# Shaping a minibinder for an SCP-2 sterol transfer family protein

The target, a bacterial SCP-2 sterol transfer family protein: MAVTCAEIFARMPEQFDAEVAGDWDAKVAYKIEGEGGGNWAMTVSNGSCSVAQGEVDDATATIITDCETWVGIAEGSVEPTTAFMTGKIRIEGNMADVMKAQKVIKRADA

The starting binder, 91 residues long: SFEEFLRRLIESSEENREFVEDAKDLIEAIRRRGGDDRDLEKAVYAAAYAYLNGADDPEELRRLFREGGLLKLLSDEEIREFMRRVKRRLQ

A model of the two together, with the target as the first chain:
């Protein structure tokens, strides 16, 4: 019954809040290390959100973490800001896009 | 490296370049007091958090620095000055 990282990414478009996103457009890459990991990209454009598996070369920002941390964030058991401050998440590229991505995707039970 | 991280951040947008300019004093203070690259990455993240939330509460930024172990590397005045710079830029 464990939630997988693939399931988390598959549900991200359903958790997308278009009102918070407004006219923000971005592509954010996710590199999930370790067991159960992989590469995904979230694309936000024209108030819509889609997520695809795979590596991309045109992301404005990349989030690097492991599956356990990402599942914890999605389930509300790990605070994203604490994960960043304790080194469980690393970021490359546009920090503003990373922070916006966190805001436009509603966490479970948040 | 942190220097490569900063260069990529500056090159990614004008908003990010301006943010890095506002954060330069924090970066210098951490280096002067012996902080390492991970300390610097945490500081930039906490500073970006303040930027995105309108820089309204210096105590929230201080809390993030505490969580990251950065309070021994930064004075309260340095944190408040950063918040004032970001607030001026966002207005």
């Amino acid at each position: 019954m464990a939630v997988t990282c693939a399931e988390i990414f598959a549900r991200m478009p359903e958790q997308f809040d278009a009102e918070v996103a407004g006219d923000w457009d971005a592509k954010v890459a996710y590199k999930i290390e370790g067991e159960g990991g992989g590469n995904w990209a979230m694309t936000v454009s024209n108030g819509s959100c889609s997520v695809a598996q795979g590596e991309v070369d045109d992301a404005t920002a990349t989030i690097i973490t492991d599956c356990e941390t990402w599942v914890g964030i999605a389930e509300g058991s790990v605070e994203p800001t604490t994960a960043f401050m304790t080194g469980k998440i690393r970021i490359e590229g546009n920090m503003a896009d990373v922070m916006k991505a966190q805001k436009v995707i509603k966490r479970a039970d948040a | 490296s942190f220097e490569e991280f900063l260069r990529r951040l500056i090159e990614s947008s004008e908003e990010n370049r301006e943010f890095v300019e506002d954060a330069k004093d924090l970066i210098e203070a951490i280096r002067r007091r012996g902080g390492d690259d991970r300390d610097l990455e945490k500081a930039v993240y906490a500073a970006a958090y303040a930027y995105l939330n309108g820089a309204d509460d210096p105590e929230e930024l201080r809390r993030l620095f505490r969580e990251g172990g950065l309070l021994k590397l930064l004075s309260d005045e340095e944190i408040r000055e950063f918040m004032r710079r970001v607030k001026r830029r966002l207005q």

The site combines a hydrophobic patch (target F84, M85, I91, M95, A96 and M99) with polar neighbours such as T81, T82, R90 and K103. The binder's third helix covers the patch, centred on its Y45, while helices 1 and 4 add flanking contacts. All structures here are predicted, and every outcome is computed from them rather than measured.

Each round changes the baseline, the best binder so far.

## Round 1: K42G/L64W/L70R

Binder K42 and L64 rest against target M85, which loop residue L70 grazes. What happens when all three change?

The modelled interface deteriorates, and the start remains the baseline. No reliable pose emerges, perhaps because removing one side chain and enlarging another spoils the fit around M85.

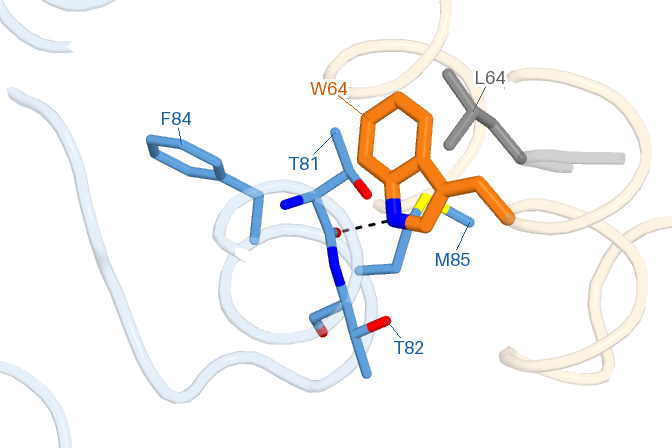
L64W beside target T81, T82, F84 and M85, with the old side chain gray, the new orange and target residues blue. Dashes in these pictures mark polar contacts in a single prediction; only those that persist from model to model count as bonds in the text.

## Round 2: R38V/E41D/E67I

Binder R38 sits near the like-charged target R90, E41 brushes that arginine, and E67 hydrogen-bonds to target T82. How does replacing them play out?

The predicted effect is negative, so the changes are dropped. The binder cannot be placed confidently; losing the T82 bond may outweigh any relief from repulsion.

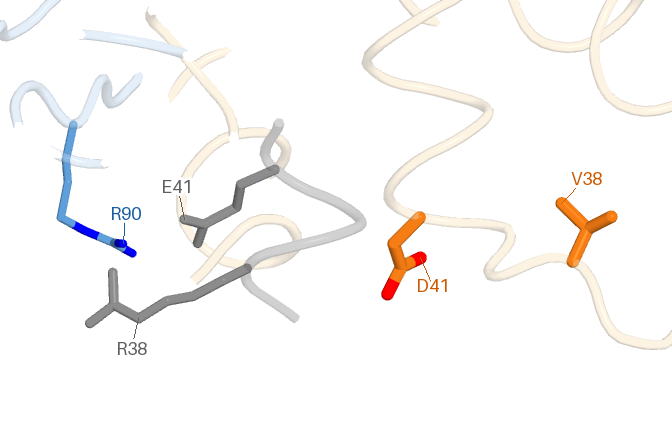
R38V/E41D overlaid on the earlier pose, near target R90.

## Round 3: N16S/A46L/E67K

Binder N16, in helix 2, skims target N94 and A96; A46 has no steady contact, and E67 bonds to target T82. What do these changes bring?

The modelled interface deteriorates, leaving the baseline in place. Without a dependable pose the cause is unclear, though this variant also gives up E67's hydrogen-bond acceptor.

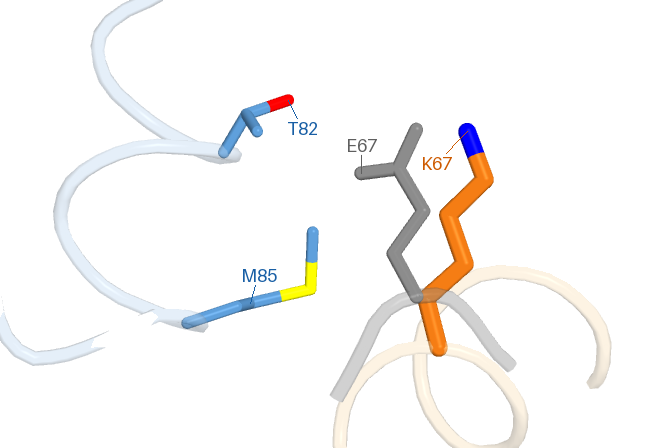
E67K with target T82 and M85.

## Round 4: L9N/F19Y/L52D

Binder L9 lightly touches target N94 and M95, F19 has no stable partner, and L52 lies against target A96 and M99. What follows when all three become more polar?

The modelled interface improves greatly, and this becomes the baseline. N9 hydrogen-bonds to the backbone of target G93 and M95, while Y19 grazes target N94, M95 and A96. D52 meets target M99 and forms a salt bridge with K103, and binder S12 settles against target N94. Polar anchors on either side of the patch probably help, although no change is tested alone.

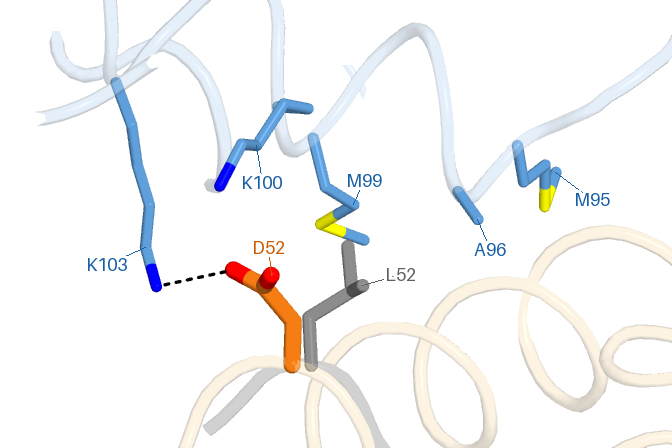
L52D among target M95, A96, M99, K100 and K103.

## Round 5: S12H/A46Q/E60R

Binder S12 contacts target N94, while A46 and E60 just reach target M85 and T81, respectively. How do larger side chains fare?

The predicted effect is strongly negative, and none is kept. H12 stays on N94, Q46 meets M85, and R60 forms a salt bridge with target E79. However, binder Y45, D52 and R63 lose contacts with target M85, M99 and T82, respectively, suggesting that the new contacts compete with existing ones.

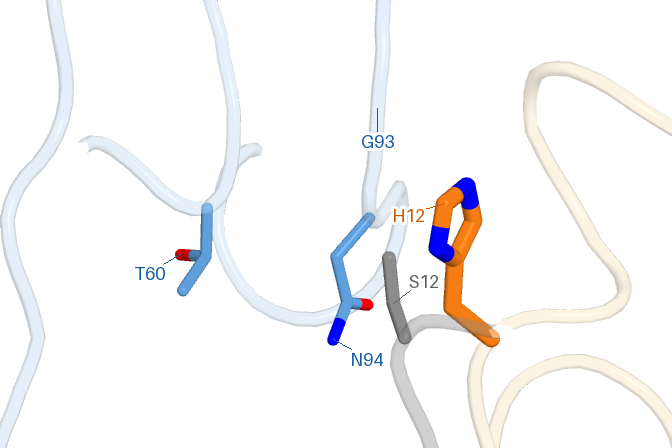
S12H near target T60, G93 and N94.

## Round 6: L40K/E41M

In helix 3, L40 has no steady target contact and E41 skims target F84, R90 and M95. What do lysine and methionine do here?

The predicted effect is positive, and both join the baseline. K40 remains unengaged, while M41 nestles against target I91, plausibly suiting that nonpolar surface better than a carboxylate. Binder E15 and N16 gain contact with target A96, N16 bonding to its backbone. In exchange, binder S12 and N16 loosen from target N94, and Y45 from target M85.

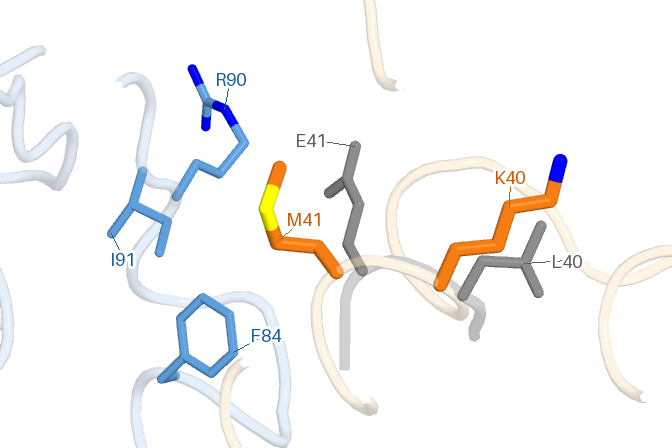
L40K/E41M with target F84, R90 and I91.

## Round 7: N16G/R38M/G68Q

Binder N16 bonds to target A96's backbone, R38 lies against target R90, and G68 grazes target M85. Where does changing them lead?

The modelled interface deteriorates sharply, so the baseline stands. No trustworthy pose results. Glycine cannot supply asparagine's side-chain bond and may loosen helix 2, but the other changes could contribute.

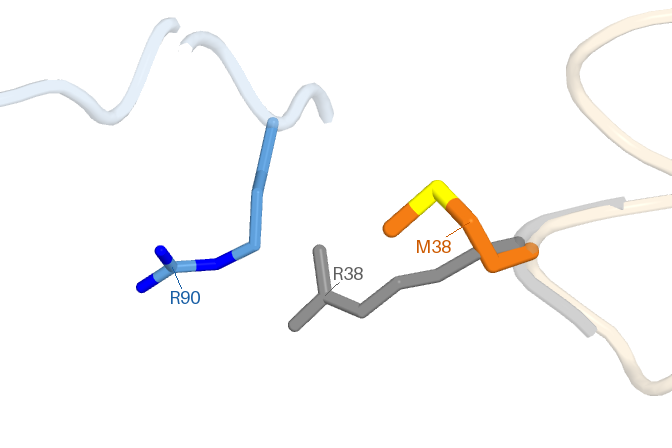
R38M overlaid on the earlier pose, beside target R90.

## Round 8: F5Y/P58L

Binder F5 rests on target M95, while P58 in helix 4 has no regular partner. What comes of this pair?

The predicted effect is about neutral, and the baseline stays. Y5 moves against target G93, and L58 makes no steady contact. Binder N16 gains a bond to target N94 but loses packing on A96, and binder N9 loses its backbone partners, so gains and losses may cancel.

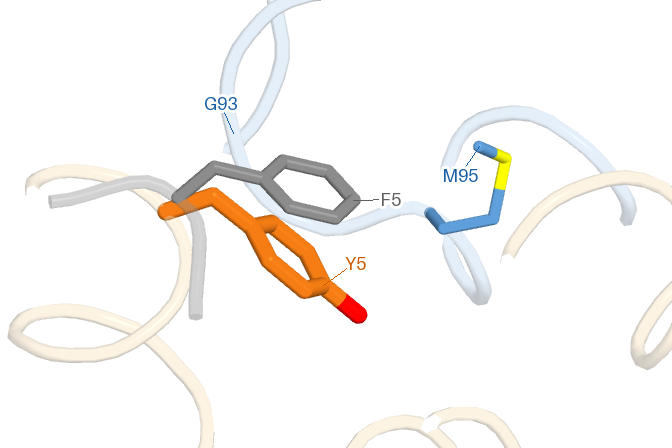
F5Y with target G93 and M95.

## Round 9: R8E/D52E

Binder R8 brushes target A59, T60, G93 and N94, and D52 pairs with target K103. What if one charge is reversed and the other extended?

The modelled interface deteriorates greatly, and both changes are discarded. E8 loses touch with the target. E52 contacts target M99 and has a backbone hydrogen bond with K103 in place of the salt bridge. Binder F5 and N9 also lose their holds, so either flank could be responsible.

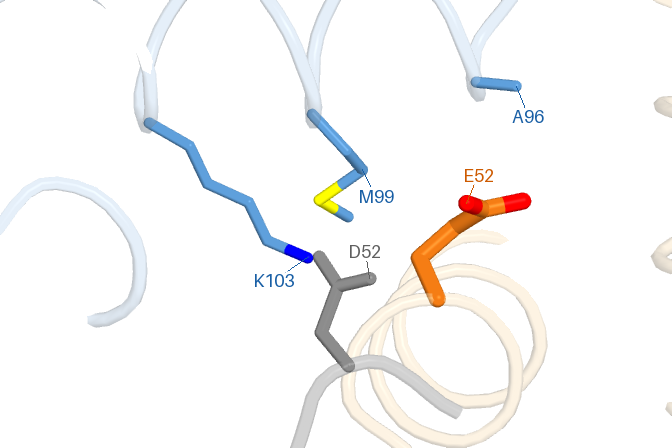
D52E beside target A96, M99 and K103.

## Round 10: K42I/Y45A/A48S

Binder K42 contacts target F84 and bonds to M85's backbone. Y45 bonds to target T81 and covers F84, M95 and M99; binder A48 shares those two methionines. How does the interface respond to these substitutions?

The predicted effect is negative, and the baseline holds. The pose shifts: I42 lies on F84 and M85, A45 keeps only F84, and S48 grazes T81. Binder N9's bonds vanish too. Removing the central ring probably leaves the patch poorly filled.

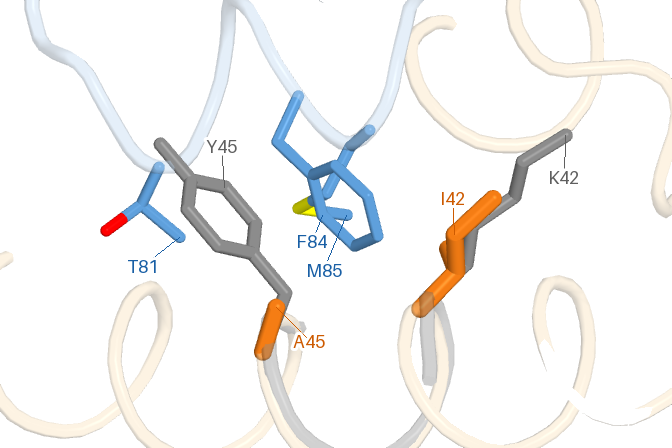
K42I/Y45A with target T81, F84 and M85, the two binders superimposed.

## Round 11: S12D/N16G/Y19F

Binder S12 skims target N94, N16 bonds to target A96, and Y19 covers target M95 and A96. What results from changing this cluster?

A large negative effect is predicted, and nothing carries forward. The binder's placement is uncertain, as in the earlier N16G variant, which casts suspicion on that change without isolating it.

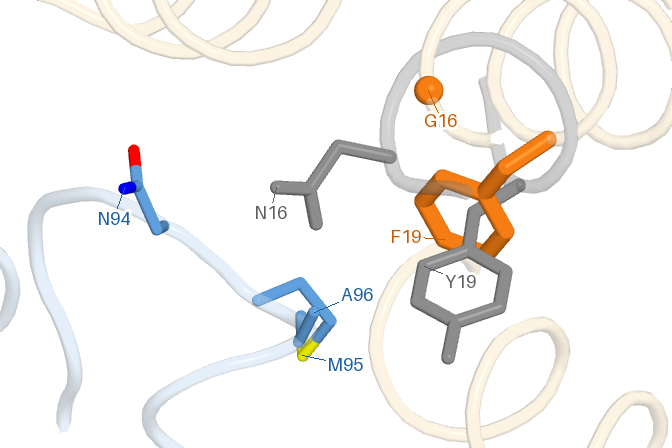
N16G/Y19F overlaid on the earlier pose, near target N94, M95 and A96.

## Round 12: N16Q/Y45I

Binder N16 holds target A96's backbone, while Y45 spans target T81, F84, M95 and M99. What do a longer amide and a branched hydrophobe do?

The modelled interface deteriorates markedly, and the baseline is retained. In a shifted pose, Q16 hardly reaches A96, I45 contacts target F84, M85 and M95, and binder N9 loses its bonds. Side-chain shape seems to matter beyond chemical class.

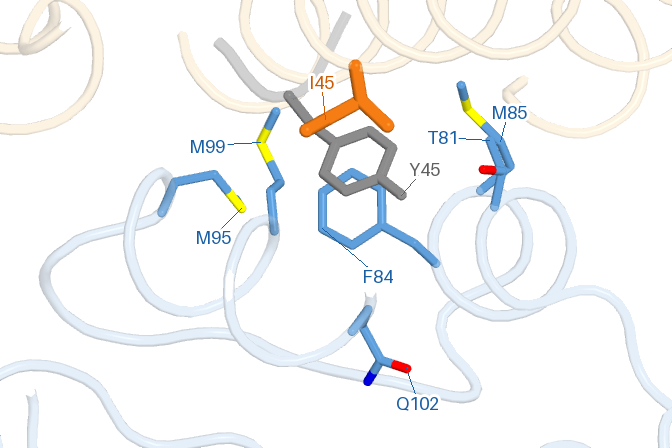
Y45I among target T81, F84, M85, M95, M99 and Q102.

## Round 13: N16Q/Y49W/E67D

Binder N16 and E67 hydrogen-bond to target A96 and T82, respectively, and Y49 leans on target T81. How do chemically similar replacements compare?

Their predicted effect is strongly negative, so they are set aside. W49 still meets T81, but Q16 touches A96 without bonding and D67 only grazes T82 and its neighbours. Binder E15 and Y19 lose their packing. The hydrogen bonds likely depend on precise side-chain length.

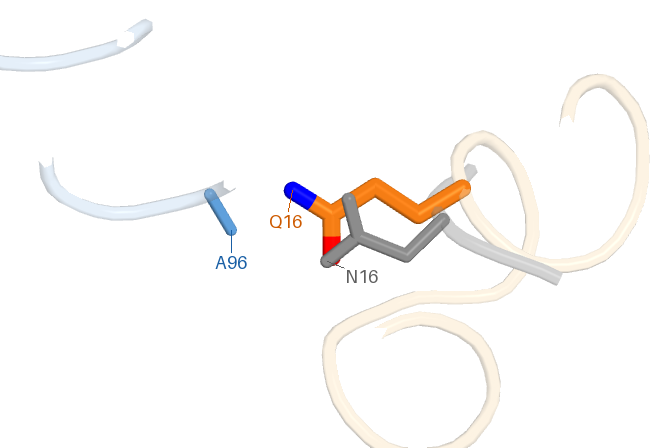
N16Q beside target A96, the two binders superimposed.

## Round 14: N9K/S12G/Y49F

Binder N9 bonds to the backbone of target G93 and M95, S12 brushes target N94, and Y49 contacts target T81. What happens on replacing them?

The modelled interface deteriorates, and the baseline is unchanged. F49 keeps T81, but K9 turns to target T60 and G12 makes no steady contact. Binder F5, R38 and M41 also lose packing. Lysine presumably cannot reproduce an amide's ability to both donate and accept hydrogen bonds.

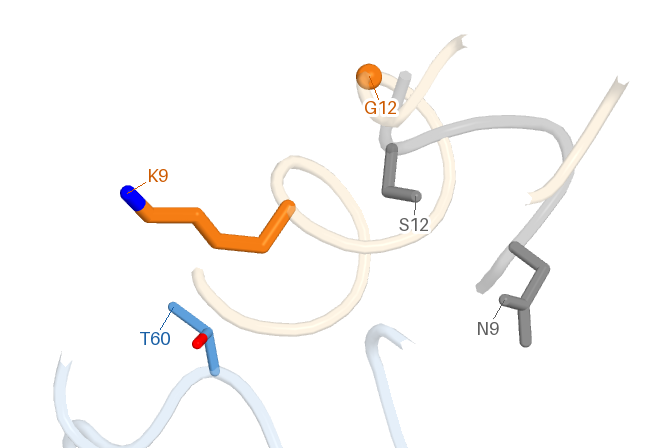
N9K/S12G near target T60, the two binders superimposed.

## Round 15: F5Y/A55I/P58L

Binder F5 sits on target M95; neither loop residue A55 nor P58 steadily touches the target. What does adding A55I to the round 8 pair do?

The modelled interface improves, and all three enter the baseline. Y5 lies against target G93 and bonds to its backbone, and binder N16 gains a bond to target N94, although binder M41 and L64 lose some packing. A55I makes the difference in this background, yet neither I55 nor L58 engages the target, so its influence is probably indirect.

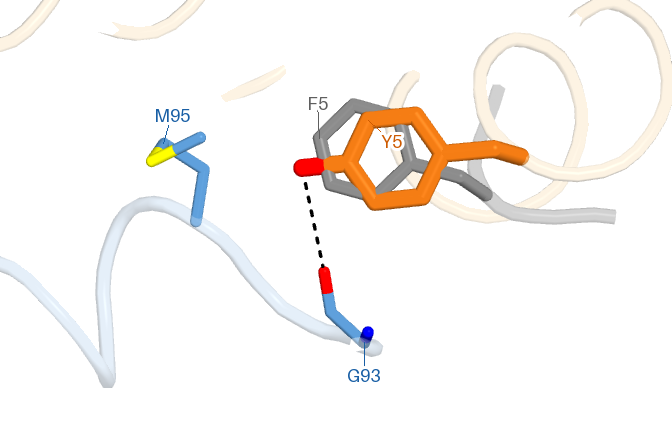
F5Y beside target G93 and M95.

## Round 16: Y5I/M41T

Binder Y5 bonds to target G93, while M41 now only skims target F84, I91 and M95. What do smaller, branched residues bring?

The predicted effect is negative, and neither is kept. I5 loses contact, T41 grazes F84 and M95, and binder N16 loses its bond to target N94. Isoleucine's lack of reach and of a hydroxyl is a plausible cause.

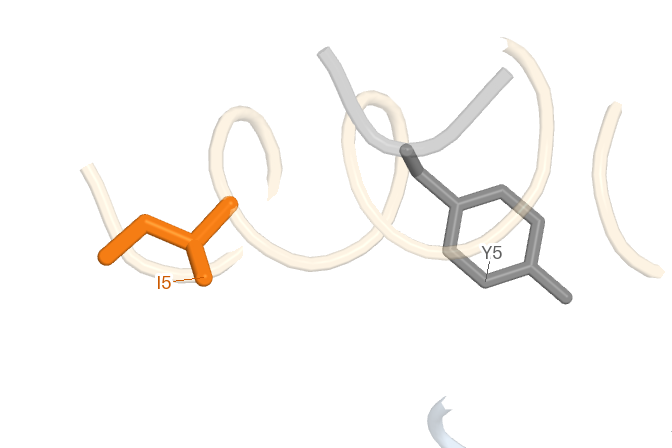
Y5I, with the two binders superimposed.

## The resulting design and the target's preferences

The best design overall comes from round 15 and carries F5Y/L9N/F19Y/L40K/E41M/L52D/A55I/P58L. Its modelled interface is confidently placed and greatly improved over the start.

Its sequence: SFEEYLRRNIESSEENREYVEDAKDLIEAIRRRGGDDRDKMKAVYAAAYAYDNGIDDLEELRRLFREGGLLKLLSDEEIREFMRRVKRRLQ

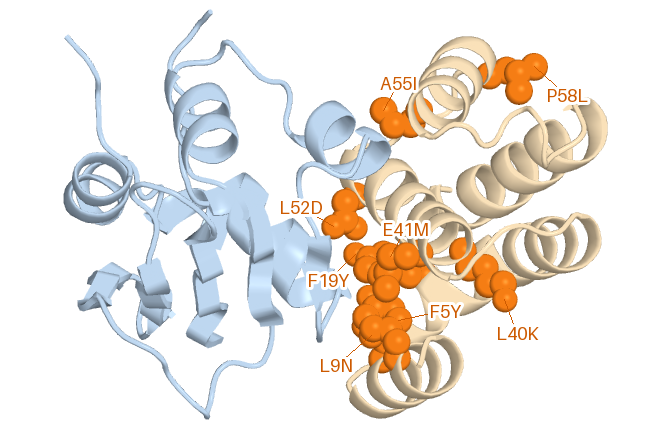
The final complex, with the target pale blue, the binder pale orange and side chains that differ from the start as orange spheres.

The predictions favor a hydrophobic centre with polar anchors around it. In helix 3, aromatic Y45 and the small nonpolar V44 and A48 together cover target F84, M95 and M99, while binder K42 and L64 flank target M85. Along the target's G93 to A96 stretch, binder Y5, N9 and N16 bond to the backbone, with Y19 packed alongside. Elsewhere, the models prefer aspartate at binder position 52, near target K103, and glutamate at 67, reaching target T82.

Because changes come in groups, individual roles remain inferences. Still, the predictions argue against removing the ring at binder position 45, replacing the asparagines at 9 and 16, or altering the length of the acids at 52 and 67.